# Nanobody design against a PqqD family protein

The target is a PqqD family protein from Alteromonadaceae.

Target sequence: MPNKPNAVKLAESALVQKVSEEMVILDVNNGQYYTLNEVAADMVELVRLGSSTDEIVNAICSQYDAKESEVEADLHALLATLLDKQLVYSVD

Starting nanobody, numbered sequentially along the chain: QVQLQESGGGLVQAGGSLRLSCAASGNTDVIDNMGWYRQAPGKEREFVAAILWKGVTSYADSVKGRFTISRDNAKNTVYLQMNSLKPEDTAVYYCASTRRGYWGQGTQVTVSS

This is the structural model for those sequences.
């Protein structure tokens, strides 16, 4: 099972709206929406810009002075959720 | 309604430096998160660097430590400072915004050995 994709893209069905420092993703196929906190919103924006998962971890660690292991775990949990909901797809 | 114009490219010897600019004009309320990309002849366009509105930066591994992305929001301009240039950095460089799909025309960077 591919567990940790290095590169992903946002699905066309995922509509993104920033609200203050947070983000809402609307799945246009089923009307479900998901709210992301500030850090997760930054992660998704970097996905949209084309950063790989390793590059995203580095950027977030630098910006938030956060532990690499925690950022890695948070990013992978976020991506696992988004992959499961088909809001992102792997391009590896 | 937004136009992106890259500038600052040119010919430089290996080890040299260049600073690229990406100036936005028109209805610029849509430029918040920006990226730099490059395309060498016969290759696909690849990610170089990104900068979010609040200043979070991300770099491709091949340029980390050599390139610095920055922004001047008062001038609606994003910059790419490229130091320690290598022949492998030779490409057309593009800036782009993800929110509206805007791309610039590109600026050529040529690094000679």
């Amino acid at each position: 099972m591919p567990n940790k994709p290095n590169a992903v893209k946002l699905a066309e069905s995922a509509l993104v709206q920033k609200v203050s420092e947070e983000m809402v993703i609307l799945d246009v196929n089923n009307g479900q929406y998901y709210t992301l906190n500030e850090v997760a919103a930054d992660m998704v924006e970097l996905v949209r810009l084309g950063s790989s998962t390793d590059e995203i971890v580095n950027a977030i660690c630098s910006q938030y002075d956060a532990k690499e292991s925690e950022v890695e775990a948070d990013l992978h949990a976020l991506l696992a959720t988004l992959l499961d909901k088909q809001l992102v797809y792997s391009v590896d | 309604q937004v136009q992106l114009q890259e500038s600052g490219g040119g010919l430089v010897q290996a080890g040299g430096s260049l600073r690229l600019s990406c100036a936005a004009s028109g209805n610029t309320d849509v430029i918040d998160n920006m990226g730099w990309y490059r395309q060498a002849p016969g290759k696909e366009r690849e990610f170089v660097a990104a900068i979010l509105w609040k200043g979070v930066t991300s770099y491709a591994d091949s340029v980390k430590g050599r390139f610095t992305i920055s922004r001047d929001n008062a001038k609606n301009t994003v910059y790419l400072q490229m130091n320690s240039l290598k022949p492998e950095d030779t490409a057309v460089y593009y800036c782009a915004s993800t929110r509206r799909g805007y791309w610039g025309q590109g600026t050529q960077v040529t690094v000679s050995s």

All structures and changes in binding described here come from computation, not experiment.

## CDR2 and CDR3

Q: Round 1 makes p.Arg99Trp in the binder's CDR3. What happens?

A: Predicted binding is reduced. Neither side chain holds a steady contact. Binder Thr98 gains a hydrogen bond to target Arg48, but binder Lys54 loses its salt bridge to target Glu21, so the effect may be indirect. The starting design remains the incumbent.

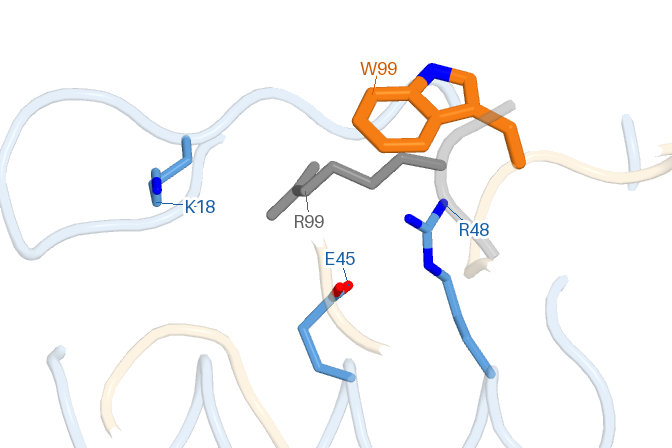
Binder p.Arg99Trp near target Lys18, Glu45 and Arg48, with the old side chain gray, the new one orange and target residues blue. The close-ups each come from a single predicted structure, whose polar contacts are dashed; the text goes by what most predictions agree on, which may be fewer bonds.

Q: How does p.Lys54His, in CDR2, fare in round 2?

A: Predicted binding is essentially unchanged, and the incumbent stays. Lysine forms salt bridges with target Glu21, Glu38 and Asp42 and a hydrogen bond to target Tyr64. Histidine only hydrogen-bonds to Asp42, so one polar link may suffice in this acidic patch.

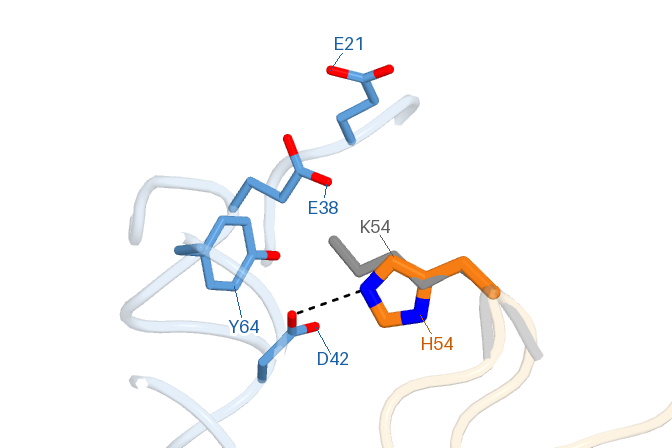
Binder p.Lys54His with target Glu21, Glu38, Asp42 and Tyr64.

Q: Round 3 tries p.Thr57Lys/p.Arg99Asp, in CDR2 and CDR3. With what result?

A: The pair is predicted to stabilize the complex and becomes the incumbent. The contacts do not explain why: binder residue 57 only grazes target Ala59 either way, Asp99 sits near the like charge of target Glu45, and binder Thr98 stops packing against target Arg48.

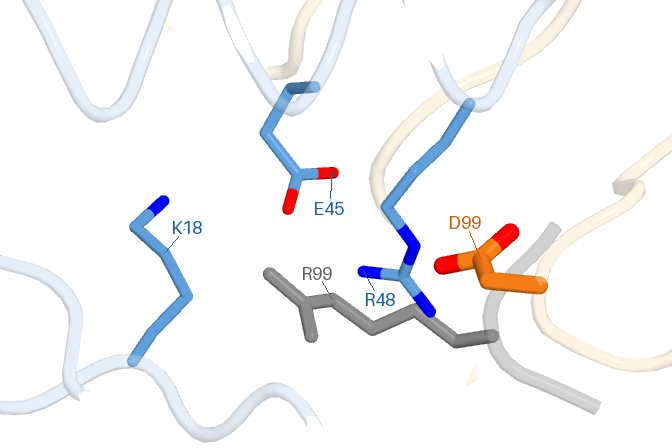
Binder p.Arg99Asp near target Lys18, Glu45 and Arg48.

## The CDR2 turn and its flanks

Q: What does p.Leu52Gly/p.Val56Ala do in round 4?

A: It is computed to be strongly unfavorable and is dropped, with no reliable binding arrangement found. In the incumbent, Leu52 rests against target Asp42, Glu45 and Leu46, and Val56 against target Ala59 and Gln63. Shrinking both probably removes needed nonpolar cover from these helices.

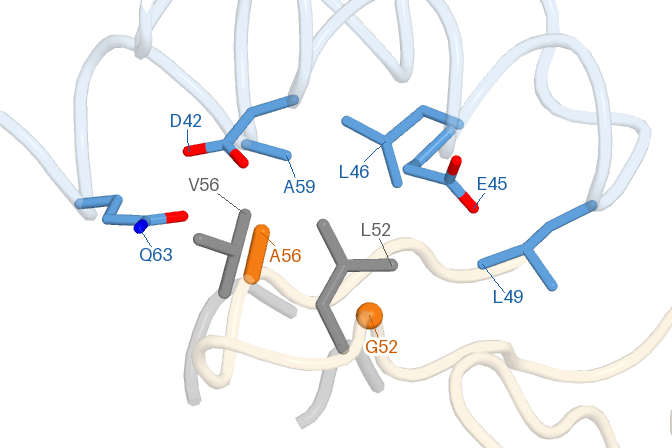
Binder p.Leu52Gly/p.Val56Ala with target Asp42, Glu45, Leu46, Leu49, Ala59 and Gln63.

Q: Round 5 introduces p.Trp53Lys. Does it matter?

A: Predicted binding is improved, and the change is kept. Neither residue touches the target steadily. Possibly an exposed lysine suits the solvent and the acidic target better than a large aromatic ring does.

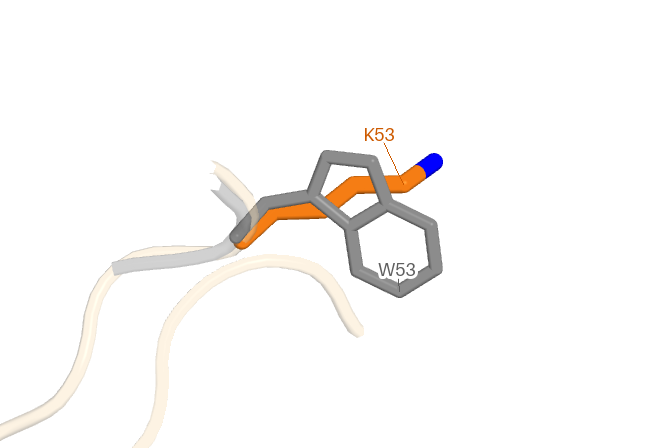
Binder p.Trp53Lys, with no target residue close enough to draw.

Q: What follows from p.Gly55Ser in round 6?

A: It is expected to reduce affinity, so glycine stays. Both residues merely brush target Gln63. The turn may need a backbone shape that glycine adopts most easily.

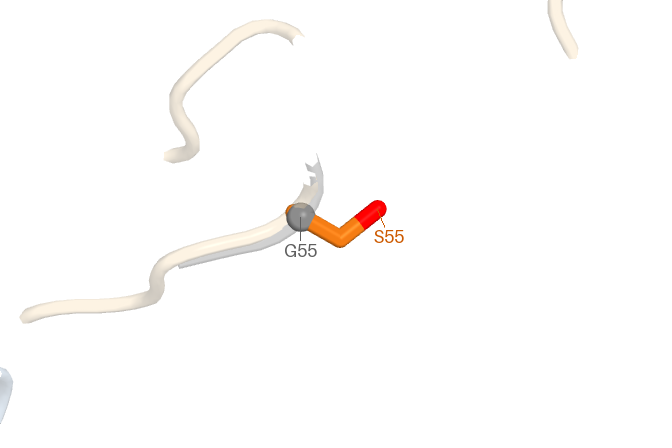
Binder p.Gly55Ser, with no target residue near enough to show.

Q: And p.Gly55Val, in round 7?

A: Valine is predicted to be very harmful and is rejected. The model cannot place this binder with confidence. Branching near the backbone restricts valine more than serine, which fits the idea of a turn needing glycine.

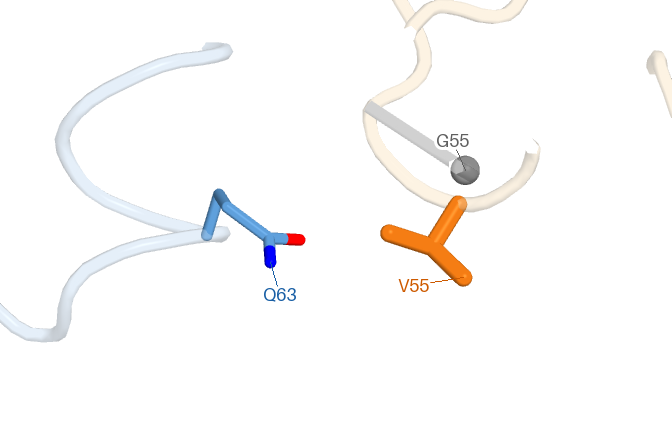
Binder p.Gly55Val beside target Gln63.

## Facing target Leu46, Arg48 and Leu49

Q: Round 8 changes all three CDRs with p.Gly35Asp/p.Leu52Val/p.Thr98Leu. What is the effect?

A: The set is predicted to destabilize the complex severely and is discarded. No dependable docking emerges. Aspartate may put a charge beside greasy target Leu49, valine shortens binder Leu52, and leucine reshapes the residue facing target Arg48. Any of these could be responsible.

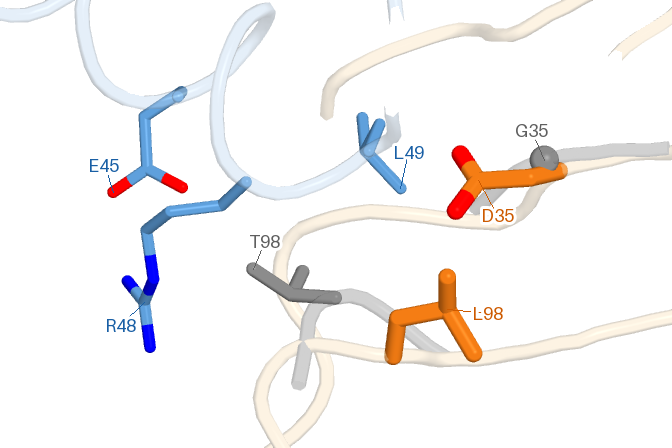
Binder p.Gly35Asp/p.Thr98Leu, laid onto the incumbent's pose, with target Glu45, Arg48 and Leu49.

Q: How does p.Leu52Arg/p.Ser58Tyr/p.Thr98Gln compare in round 9?

A: Predicted binding is greatly reduced, the placement is uncertain, and the incumbent stands. Binder Leu52 and Ser58 both lie against target Leu46, and Ser58 also hydrogen-bonds to target Ser51. Arginine and tyrosine may be too bulky here, though glutamine could also contribute.

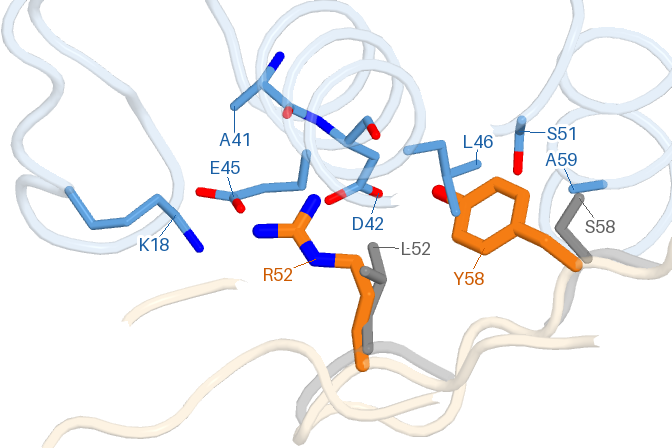
Binder p.Leu52Arg/p.Ser58Tyr, laid onto the incumbent's pose, with target Asp42, Glu45, Leu46 and Ser51.

## The acidic patch and neighboring helices

Q: Round 10 adds a methyl group in CDR2 with p.Val56Ile. What comes of it?

A: It is predicted to be harmless but no real gain, so valine stays. Isoleucine extends packing from target Gln63 to Asp42 and Ala59, while binder Lys54 loses its hydrogen bond to target Tyr64. These effects may cancel.

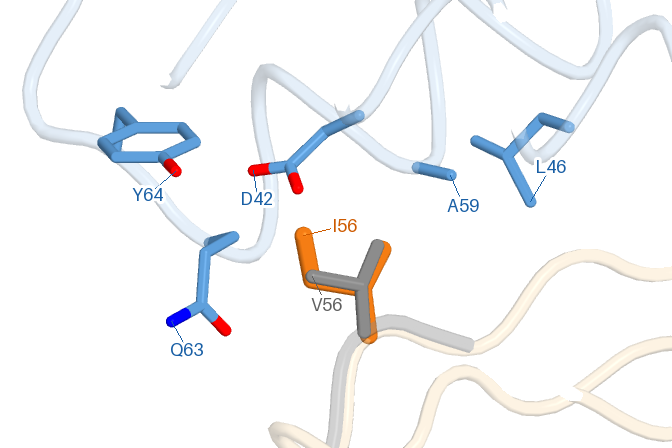
Binder p.Val56Ile with target Asp42, Ala59, Gln63 and Tyr64.

Q: What about p.Lys54Arg/p.Thr98Ile/p.Arg100Tyr in round 11?

A: The trio is expected to enhance affinity and becomes the incumbent. Arg54 keeps salt bridges to target Glu21 and Asp42, but gives up the one to Glu38 and the bond to Tyr64. It now hydrogen-bonds to the backbones of Glu21 and Glu38, packs against Glu38, and makes a backbone hydrogen bond with target Gln63. Arginine's broad tip can feed several acceptors at once.

Ile98 adds target Leu49 to the packing against Arg48. Tyr100 has no steady contact but removes a positive charge near target Lys9. Elsewhere, binder Asp99 forms a salt bridge with target Lys18, and binder Val56 reaches target Asp42 and Ala59. No single change can take the credit.

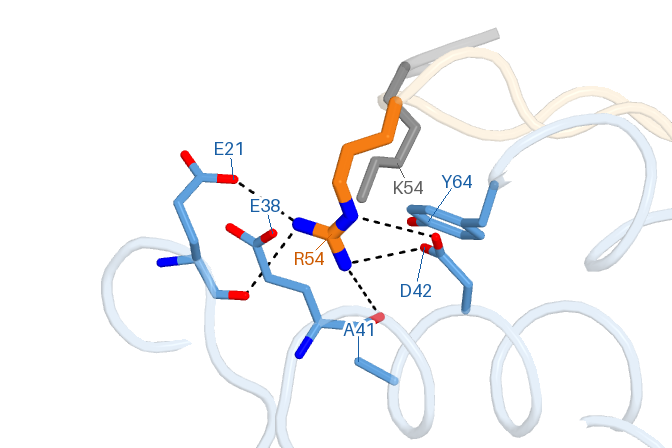
Binder p.Lys54Arg with target Glu21, Glu38, Asp42 and Tyr64.

Q: Round 12 tests p.Arg54Tyr/p.Ser58Lys, both in CDR2. How does it do?

A: It is computed to be highly unfavorable and is set aside, with no trustworthy model of the complex. Tyrosine cannot form arginine's salt bridges, and lysine may crowd target Leu46 and Ser51. Their shares cannot be separated.

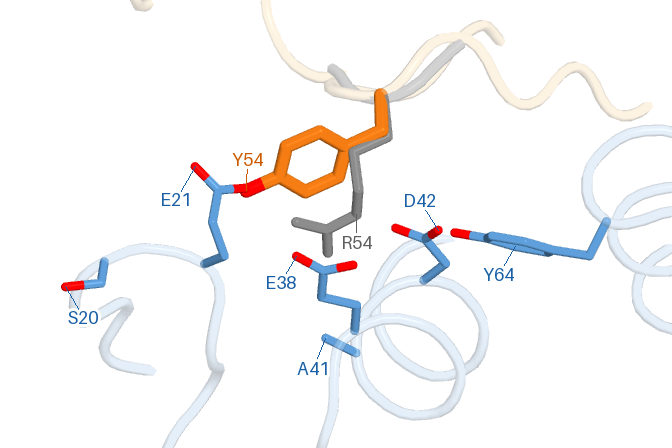
Binder p.Arg54Tyr, laid onto the incumbent's pose, with target Glu21, Glu38 and Asp42.

Q: What does p.Ile98Trp bring to CDR3 in round 13?

A: Predicted binding falls sharply, so isoleucine stays. Tryptophan packs against the same target residues, Arg48 and Leu49, so the contacts alone give no explanation. Its ring may simply fit poorly.

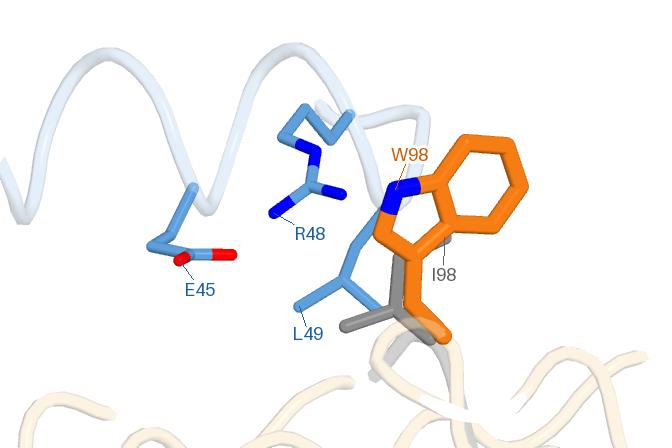
Binder p.Ile98Trp with target Glu45, Arg48 and Leu49.

Q: Round 14 applies p.Gly35Trp/p.Ala50Leu/p.Arg54Tyr across CDR1 and CDR2. What results?

A: The combination is predicted to be very harmful and is not kept. The binder finds no convincing position. Its Gly35 and Ala50 both border target Leu49, probably leaving little room for larger groups, and Arg54's charge is lost too.

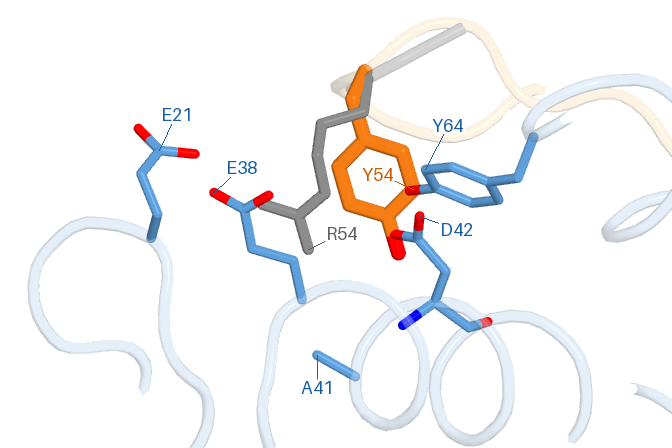
Binder p.Arg54Tyr, laid onto the incumbent's pose, with target Glu21, Glu38, Asp42 and Tyr64.

Q: In round 15, how does p.Arg54Val fare alone?

A: It is predicted to destabilize the complex greatly and is rejected, leaving the binding geometry unresolved. Valine's side chain offers target Glu21, Glu38 and Asp42 neither charge nor hydrogen bonds. Since histidine was tolerated earlier, the patch seems to want a nitrogen-bearing donor, not necessarily a full charge.

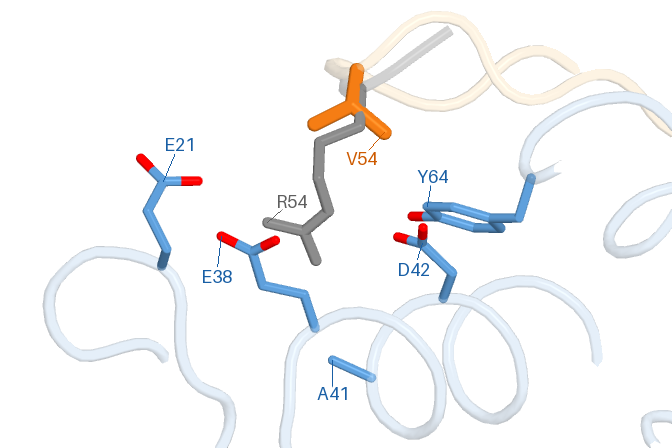
Binder p.Arg54Val, laid onto the incumbent's pose, with target Glu21, Glu38 and Asp42.

Q: Round 16 makes p.Lys53Arg, next door. What is the outcome?

A: Predicted binding is about the same, and lysine stays. Arginine forms a salt bridge with target Glu21, where lysine has no steady partner. It may add little because binder Arg54 already engages that glutamate.

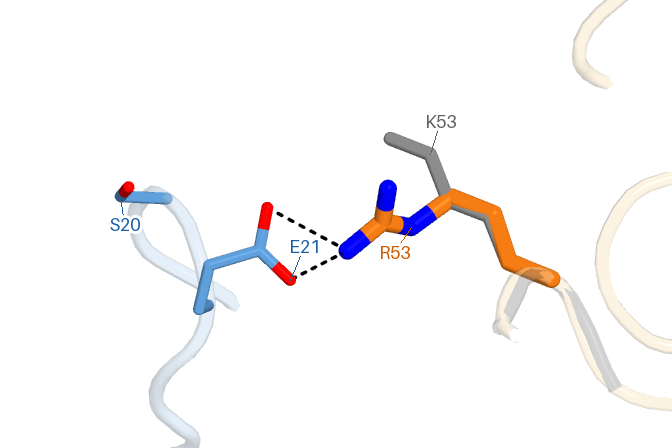
Binder p.Lys53Arg with target Ser20 and Glu21.

Q: What does p.Met34Phe/p.Tyr59Arg/p.Ile98Val, one change per CDR, do in round 17?

A: It is expected to reduce affinity, and the incumbent holds. Before and after, binder residues 34 and 59 only skim target Leu49 and Glu55, respectively. The shorter Val98 keeps target Leu49 but loses Arg48, a possible cost despite a new salt bridge between binder Asp32 and target Lys18.

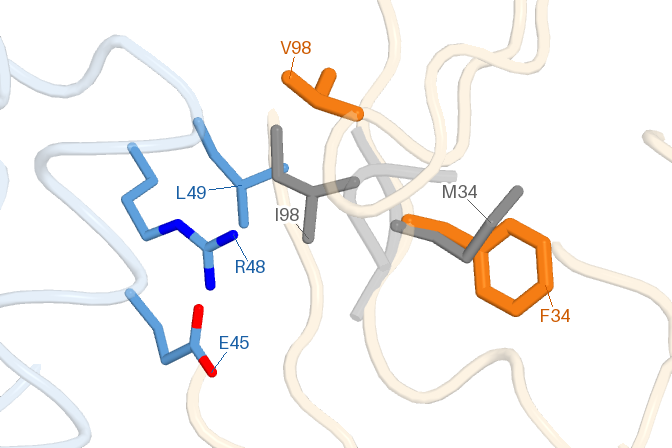
Binder p.Met34Phe/p.Ile98Val with target Glu45, Arg48 and Leu49.

## What this target wants

The best design comes from round 11 and carries p.Trp53Lys/p.Lys54Arg/p.Thr57Lys/p.Thr98Ile/p.Arg99Asp/p.Arg100Tyr. Its predicted binding is far better than the start's, with a confidently modelled interface.

Final sequence: QVQLQESGGGLVQAGGSLRLSCAASGNTDVIDNMGWYRQAPGKEREFVAAILKRGVKSYADSVKGRFTISRDNAKNTVYLQMNSLKPEDTAVYYCASIDYGYWGQGTQVTVSS

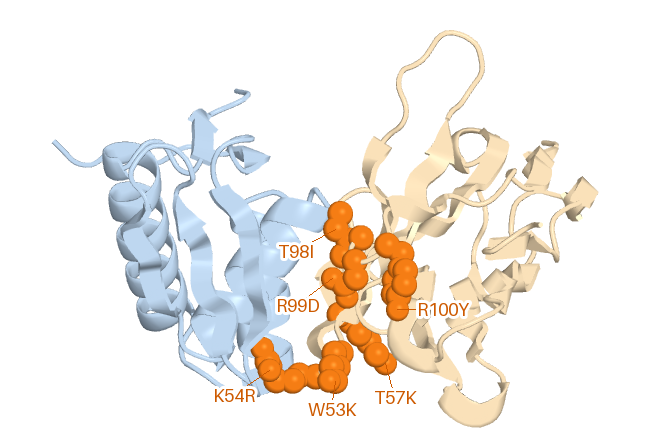
The final complex, with the target pale blue, the binder pale orange and side chains that differ from the start as orange spheres.

The predictions favor a basic hydrogen-bond donor at binder position 54, arginine in the best design, facing target Glu21, Glu38 and Asp42. They favor medium aliphatic side chains on the target's helices: Leu52 over Asp42, Glu45 and Leu46, valine or isoleucine at 56 near Ala59 and Gln63, and Ile98 on Arg48 and Leu49. Lysine or arginine suits binder position 53, and binder Asp99 pairs with target Lys18.

Binder Tyr37, Phe47 and Asp61, never varied, add framework contacts with target Leu49, Gly50, Ser51 and Glu55. The predictions also favor keeping binder positions 35, 50 and 58 small and Leu52 intact, though these were changed only in combinations. They most clearly disfavor replacing binder Gly55, putting valine at 54, or putting tryptophan at 98 or 99.